# Mutating a minibinder against a Bacillales 3-ketoacyl-ACP reductase

Target, the reductase: MNLELKEKVVVVTGASKGIGKATAKKFAAEEAHVIITYDKDQKTALRTAEEIQAQGYSCQAVRLNLGNSESIRNAVTFIGKEFGGIDVLVNNAVFWGSAEPKFEPFEHTLTDNWYSVIDLNLKGTYLVTKAVLPYMRNREWGRLVHVSSNLAEDGMPGGTSYTASKSALFGFSKSLSLELAAQSIFSNVVMPGFTLTESNSSVFPQDMLKKHAESIPAKRLGTPDDAANLIVYLGSKANSFVTGEAVRVTGGK

Starting binder, 63 residues: SEQEILIKFLKQMLELAKDDPEIKKEIEEMIERAKKTKGIDSAEMISFLRQYYFPELIEKARR

Structure prediction before any mutation:
Amino acid sequence: MNLELKEKVVVVTGASKGIGKATAKKFAAEEAHVIITYDKDQKTALRTAEEIQAQGYSCQAVRLNLGNSESIRNAVTFIGKEFGGIDVLVNNAVFWGSAEPKFEPFEHTLTDNWYSVIDLNLKGTYLVTKAVLPYMRNREWGRLVHVSSNLAEDGMPGGTSYTASKSALFGFSKSLSLELAAQSIFSNVVMPGFTLTESNSSVFPQDMLKKHAESIPAKRLGTPDDAANLIVYLGSKANSFVTGEAVRVTGGK
Amino acid sequence: SEQEILIKFLKQMLELAKDDPEIKKEIEEMIERAKKTKGIDSAEMISFLRQYYFPELIEKARR
């Protein structure tokens, strides 16, 4: 299967680590020009870009703060101007919210904290997509891939703002797919489950991780590569007819 | 910091686990490992722990 990604311009938001990093590496290995974004951790973003460059592939790191509309416009304008367009946008950056380890009833949620999750995840995704779209329309081909979560369907106690922001991506993506499909611009949602990373594998007890793996029909934990494989396919020309869909990547859980 | 957020949550869980020495020990070990770990996403990790590791402990505390 030929992904036909050579020379495509691919933006992956929040891609210093985890699913975003795995996604950036896979696009770059297909000879795309990859731009990863970061907000605060420049050092990790530069290290990721350098790893990809060391393999002979194209990658740049660009600062983009999802909470700041001027930062979004400046980052996207720089990328669009530097590369002459944007072919693929992966909306991967996420903000889970400020520090809410809560057993409190929903009615005790802090209003500003609740809305900050909406602002960073949903409004930020909207603003990035809005800024990118003119650069994608000029190419008359494009792919939008929005990284949601299995929690958007399954729910999470104490997570109403997060799950609301992630479930909103279903309607957001569907409406975009209907507006843009005639121009060969497709929009889809990917819904990972628990994804084993270096940081969570370092903190969590190993028997807890094993027990969770046994609860998954595929009998193993998901990895960043599992989600990235689908993201790259949906973001490629090999995806010839999938648009407006939301797909779980959970090993059957 | 993300570290401090996760550790604060784990200390809250430690209080709920005061009557279960095995769970208490596991939480104490998680706290020590969290102090040494970079790249923590506290909300993601807290959401997983609440959903899959601590649901019984939290349920008992509501009684």

The binder's three helices met a site made of target loops and helices. Target residues Trp96, Pro101 and Phe103 formed one patch, Met156 lay in another loop, and a further stretch ran from Phe194 through Val203, Phe204 and Met208 to His212.

Every structure and binding outcome here was computed, and nothing was measured. Each design added binder mutations to the best design so far, called the template, and was compared with it. Because mutations came in groups, explanations are inferences.

## 1. Lys38Asn, Asp41Val, Gln51Val

Binder Lys38 grazed target Ser199, Asp41 had no steady partner, and Gln51 brushed target Leu151 and Gly155. Bearing these substitutions, the binder was predicted to bind much less strongly.

Val51 packed on target Met156, but binder Thr37 lost its packing and Arg33 its hydrogen bond to target Ser202. The two loop mutations may have unsettled these neighbours.

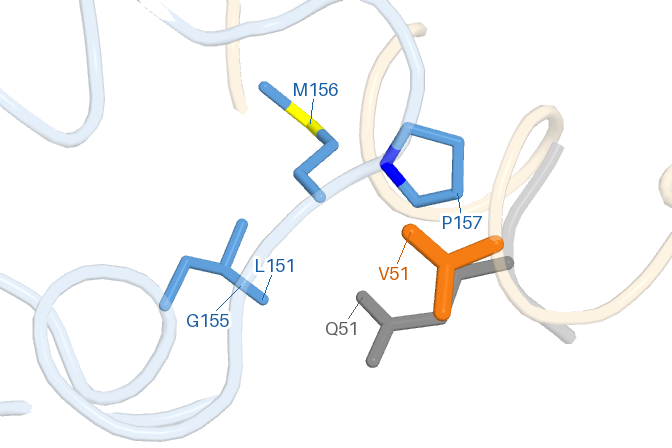
Gln51Val near target Leu151 and Met156, with the old side chain gray, the new one orange and target residues blue. Here and below, any dashes link polar atoms that lie close in one sampled model; only those that persist from model to model count as bonds in the text.

## 2. Met45Ser, Ser47Gly, Leu49Tyr

In helix 3, Met45 lay against target Asn200, Val203 and Phe204, Ser47 against target Trp96 and Met156, and Leu49 against target Phe204 and Met208. Given these mutations, the binder was expected to bind far worse.

No reliable binding position emerged. Glycine may have weakened the helix, or tyrosine crowded the interface.

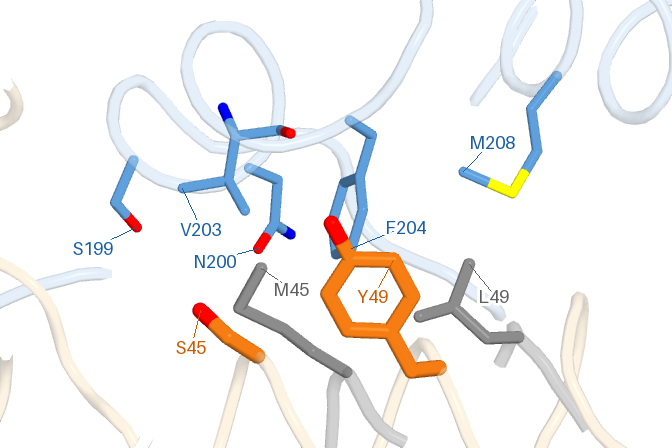
Met45Ser and Leu49Tyr beside target Val203, Phe204 and Met208.

## 3. Met13Arg, Arg33Leu, Met45Phe

Met13 touched target Phe103, Arg33 hydrogen-bonded to the backbone of target Ser202 and Val203, and Met45 sat on target Val203 and Phe204. These mutations appeared to leave predicted affinity far lower.

Again the binder could not be placed with confidence. Leucine's side chain cannot form hydrogen bonds, though the new charge at 13 or ring at 45 could also have hurt.

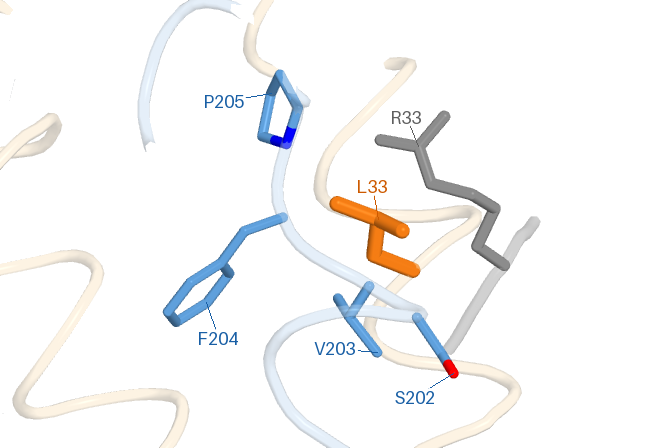
Arg33Leu, laid onto the template's pose, near target Ser202 and Val203.

## 4. Ile40Leu, Leu49Met, Tyr53Leu

Loop residue Ile40 skimmed target Ser199, Leu49 contacted target Phe204 and Met208, and Tyr53 also reached that methionine. Relative to the template, these mutations seemed to disfavor the modelled complex.

Met49 kept only target Phe204, and Arg33 traded its backbone bonds for one to that residue. Even conservative swaps may have shifted the fit.

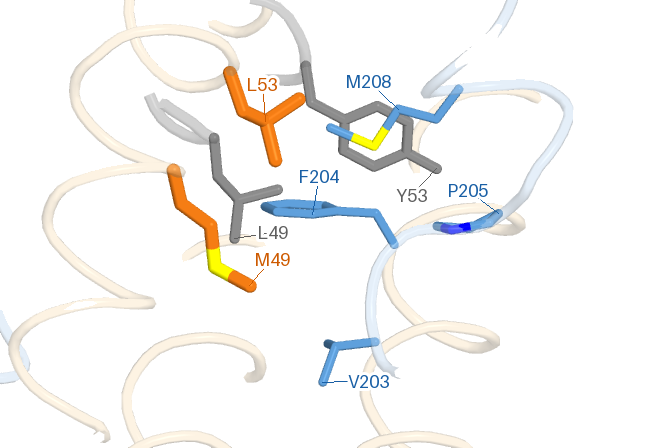
Tyr53Leu and Leu49Met near target Phe204 and Met208.

## 5. Phe9Tyr, Met30Ile, Ala43Glu

Phe9 in helix 1 rested on target Pro101 and Phe103, Met30 in helix 2 on target Val203 and Pro205, and Ala43 in helix 3 on target Trp96. This variant was predicted to bind far better and became the template.

Tyr9 added target Lys102, Ile30 moved onto target Phe204 and Met208, and Glu43 extended to target Val94 and Tyr162. Binder Gln12 gained hydrogen bonds to the backbone of target Pro101 and Phe103. A closer fit across all three helices probably helped, but no single mutation could be credited.

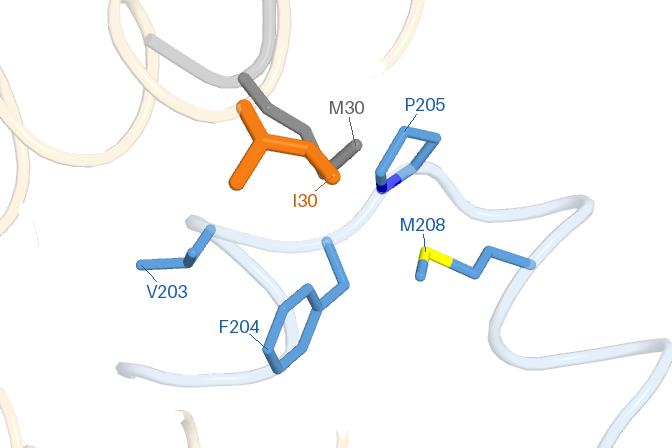
Met30Ile beside target Phe204, Pro205 and Met208.

## 6. Ser42Ala, Gln51Ile, Tyr52Lys

In helix 3, Ser42 just reached target Trp96, Gln51 lay on target Leu151 and Met156, and Tyr52 on target Met208. Bearing these substitutions, the binder was predicted to bind more strongly, and this design became the template.

Ala42 packed on the tryptophan, while Ile51 and Lys52 kept their predecessors' partners. Binder Arg50 gained a backbone bond to target Gly158. Nonpolar side chains plausibly suited the greasy surfaces facing 42 and 51, although valine at 51 had not been enough in design 1.

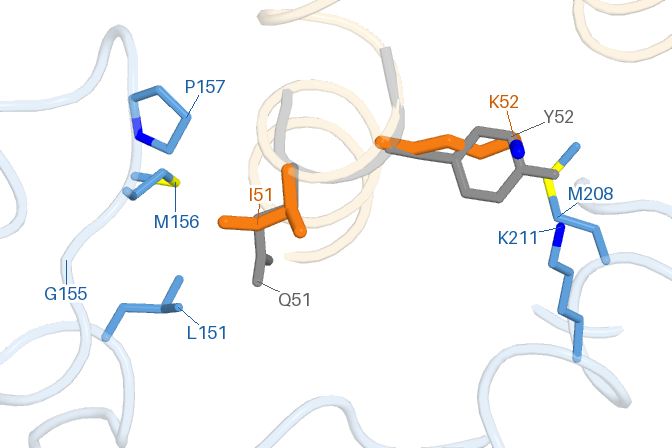
Gln51Ile and Tyr52Lys near target Leu151, Met156 and Met208.

## 7. Gly39Gln, Phe48Tyr, Arg50Val

Gly39 bonded through its backbone to target Ser199, and Phe48 nestled among target Phe194, Phe204, Met208 and His212. Arg50 lay on target Met156 and bonded to target Gly158. With these mutations, the binder was expected to bind worse.

Gln39 kept its bond and Tyr48 added one to target His212, but Val50 lost target Gly158. That loss may have outweighed the gain.

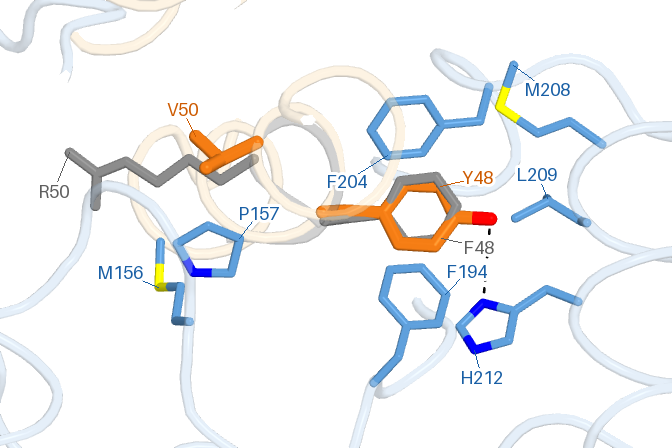
Phe48Tyr and Arg50Val near target Met156, Phe194 and His212.

## 8. Lys8Asn, Met45Ala, Tyr53Phe

Lys8 formed a salt bridge with target Glu100, Met45 covered target Ser199, Asn200, Val203 and Phe204, and Tyr53 grazed target Phe103 and Met208. Predicted affinity seemed to stay about where it was, and the template was kept.

Asn8 hydrogen-bonded to target Glu100, Ala45 retained only target Phe204, and Phe53 packed on target Met208. Methionine's broad contact was apparently dispensable here, so its loss alone probably did not explain design 2.

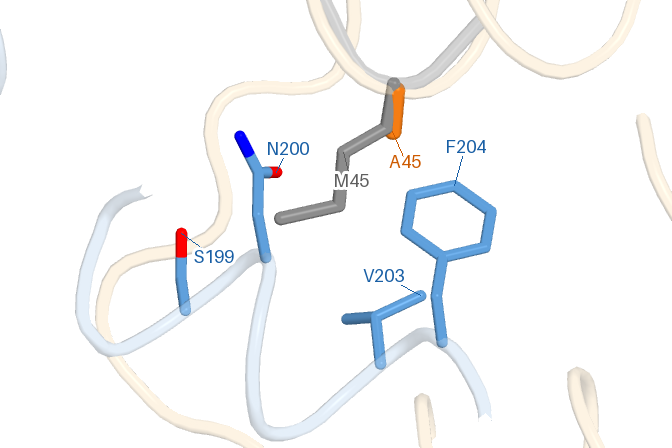
Met45Ala beside target Asn200, Val203 and Phe204.

## 9. Leu16Trp, Arg50Ile, Lys52Met

Leu16 leaned on target Phe103, Arg50 on target Met156 and Gly158, and Lys52 on target Met208. Compared with the template, these mutations were computed to disfavor complex formation.

Trp16 made only slight contact, and Met52 kept its partner. Ile50 packed on target Phe103 and Met156 but lacked the bond to target Gly158, suggesting that nonpolar contact was a poor substitute.

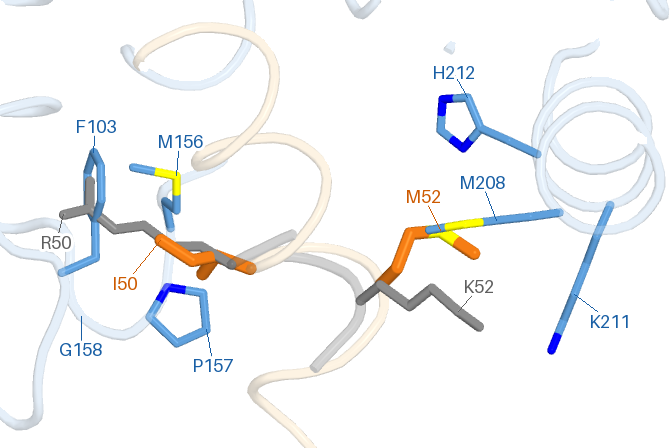
Arg50Ile and Lys52Met near target Phe103, Gly158 and Met208.

## 10. Arg50Glu, Tyr53Trp, Phe54Gln

Arg50 bonded to target Gly158, Tyr53 lay at the interface's edge near target Met208, and Phe54 spanned target Phe103, Glu104, Pro157 and Gly158. This variant was predicted to bind far worse.

Glu50 touched only target Phe103, Trp53 stayed marginal, and Gln54 lost target Glu104 and Gly158. The binder had let go of the glycine at both positions, a likely cause.

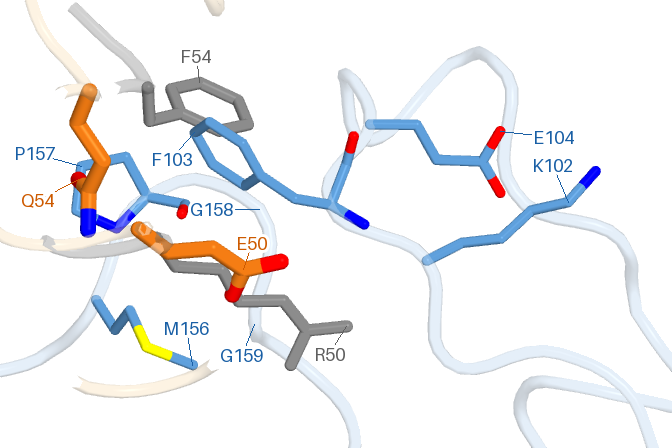
Arg50Glu and Phe54Gln near target Phe103, Glu104 and Gly158.

## 11. Leu6Val, Lys52Met, Phe54Leu

Leu6 brushed target Val203, Lys52 rested on target Met208, and Phe54 bridged the target loops holding Phe103 and Gly158. Bearing these substitutions, the binder was predicted to bind much less strongly.

Val6 lost steady contact and Met52 loosened. Leu54 shed the same partners as Gln54, hinting that a broad ring mattered more than hydrophobicity alone.

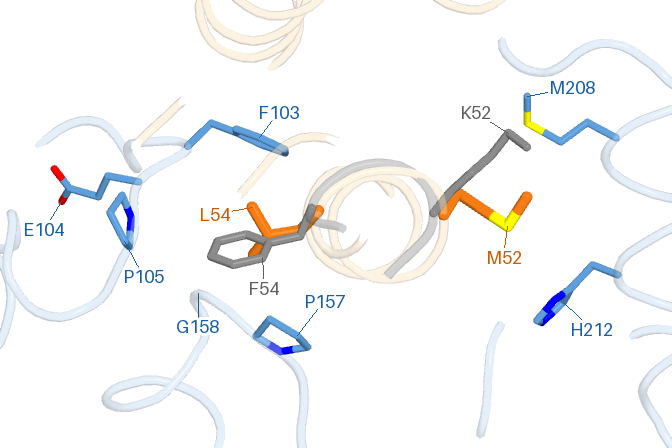
Phe54Leu and Lys52Met near target Phe103, Pro157 and Met208.

## 12. Asp41Asn, Met45Tyr, Phe54Leu

Asp41 skimmed target Lys17 and Ser199, Met45 packed around target Asn200 and Val203, and Phe54 joined the two target loops. Given these mutations, the binder was expected to bind far worse.

Tyr45 added hydrogen bonds to target Ser199 and Asn200, while binder Glu44 lost its bond to that asparagine. Leu54 again missed target Glu104 and Gly158, making it the recurring suspect.

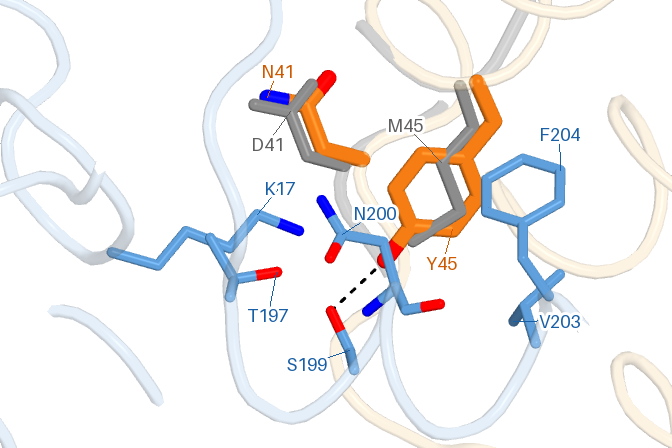
Met45Tyr and Asp41Asn near target Lys17, Ser199 and Asn200.

## 13. Ala42Val, Phe48Trp, Arg50Ser

Ala42 sat on target Trp96, Phe48 between target Phe194 and His212, and Arg50 against target Met156 and Gly158. These mutations appeared to lower predicted affinity.

Val42 hardly reached the tryptophan, while Trp48 kept all its predecessor's partners. Ser50 bonded to the backbone of target Pro157 but lost arginine's contacts, perhaps because it was too short.

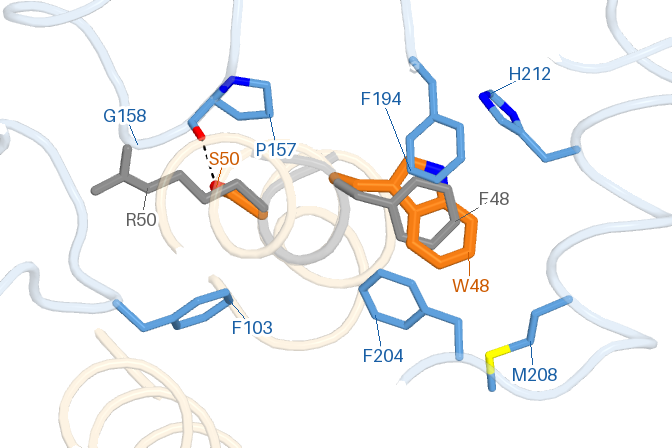
Phe48Trp and Arg50Ser near target Pro157, Phe194 and His212.

## 14. Gln12Phe, Leu16Val, Arg33Gln

Gln12 bonded to the backbone of target Pro101 and Phe103, and Leu16 touched the latter. Arg33 bonded to target Ser202 and lay across target Val203 and Pro205. Relative to the template, these mutations seemed to strongly disfavor the modelled complex.

Phe12 and Val16 packed on target Phe103, and Gln33 kept only target Val203. Losing backbone hydrogen bonds in two separate patches was the likely cost.

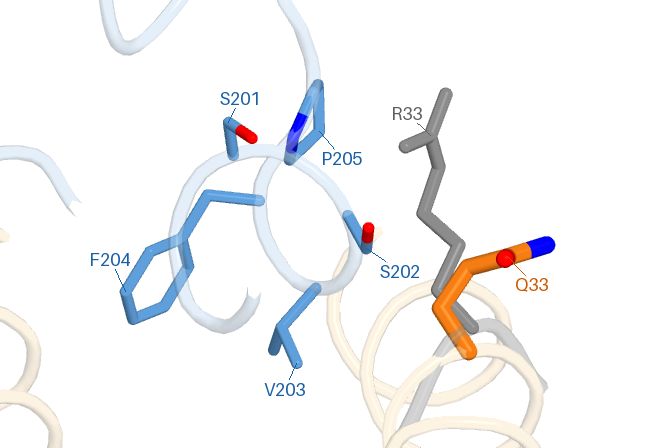
Arg33Gln beside target Ser202, Val203 and Pro205.

## 15. Ile40Gly, Ser47Val, Ala61Val

Ile40 packed on target Val203 and bonded through its backbone to target Lys17. Ser47 touched target Met156, and Ala61 grazed target Phe103, Pro105 and His108. This variant was predicted to bind worse.

Both valines gained packing, but Gly40 lost target Val203, and the bond to target Ser199 passed to it from Gly39. A second consecutive glycine may have made the binder's loop too flexible.

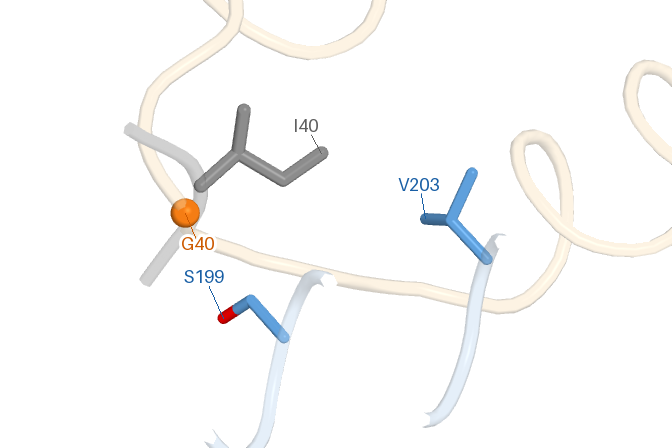
Ile40Gly near target Ser199 and Val203.

## 16. Arg33Ile, Phe54Trp, Leu57Met

Arg33 bonded to target Ser202, Phe54 spanned target Phe103, Glu104, Pro157 and Gly158, and Leu57 touched that phenylalanine. Bearing these substitutions, the binder was predicted to bind less strongly.

Trp54 and Met57 preserved their contacts, whereas Ile33 kept only target Val203. The missing backbone bond again offered a plausible reason.

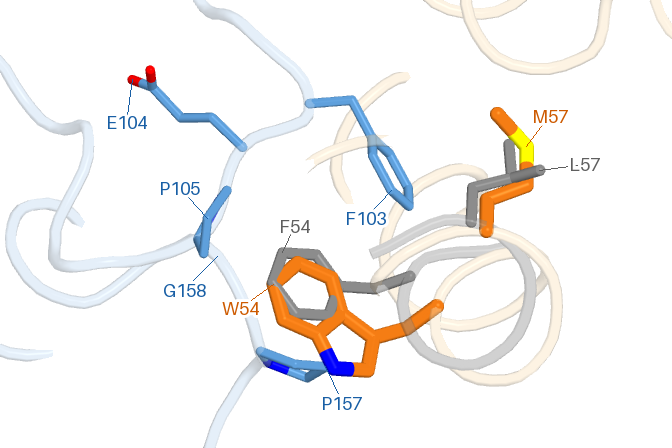
Phe54Trp and Leu57Met near target Phe103, Pro157 and Gly158.

## What this target wants

Design 6 was best overall, with a confidently modelled interface and far better predicted binding than the start. It carried Phe9Tyr, Met30Ile, Ser42Ala, Ala43Glu, Gln51Ile and Tyr52Lys.

Its sequence: SEQEILIKYLKQMLELAKDDPEIKKEIEEIIERAKKTKGIDAEEMISFLRIKYFPELIEKARR

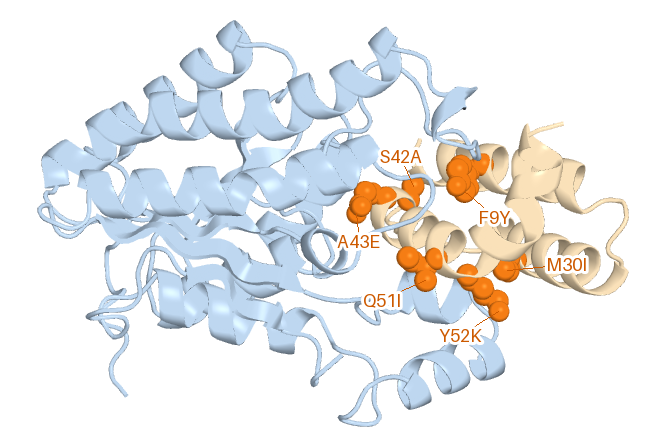
The final complex, with the target pale blue, the binder pale orange and side chains that differ from the start as orange spheres.

The predictions favored aromatic rings at binder positions 9, against target Pro101 and Phe103; 48, among target Phe194, Phe204 and His212; and 54, between target Phe103 and Gly158. They favored Ile30 on target Phe204 and Met208, Ile51 on target Leu151 and Met156, and a small Ala42 beside a long Glu43 on target Trp96.

They also favored long polar side chains that reached the target's backbone: Gln12 to target Pro101 and Phe103, Arg33 to target Ser202, and Arg50 to target Gly158. Binder Asn8, Ala45 and Phe53 were tolerated together.

Although no mutation was tested alone, the predictions argued against replacing those backbone-binding residues, losing the ring at 54, enlarging the ring at 48, putting an aromatic at 45, or adding glycine at 40 or 47. Extra hydrogen bonds or packing did not reliably make up for disturbing the existing fit.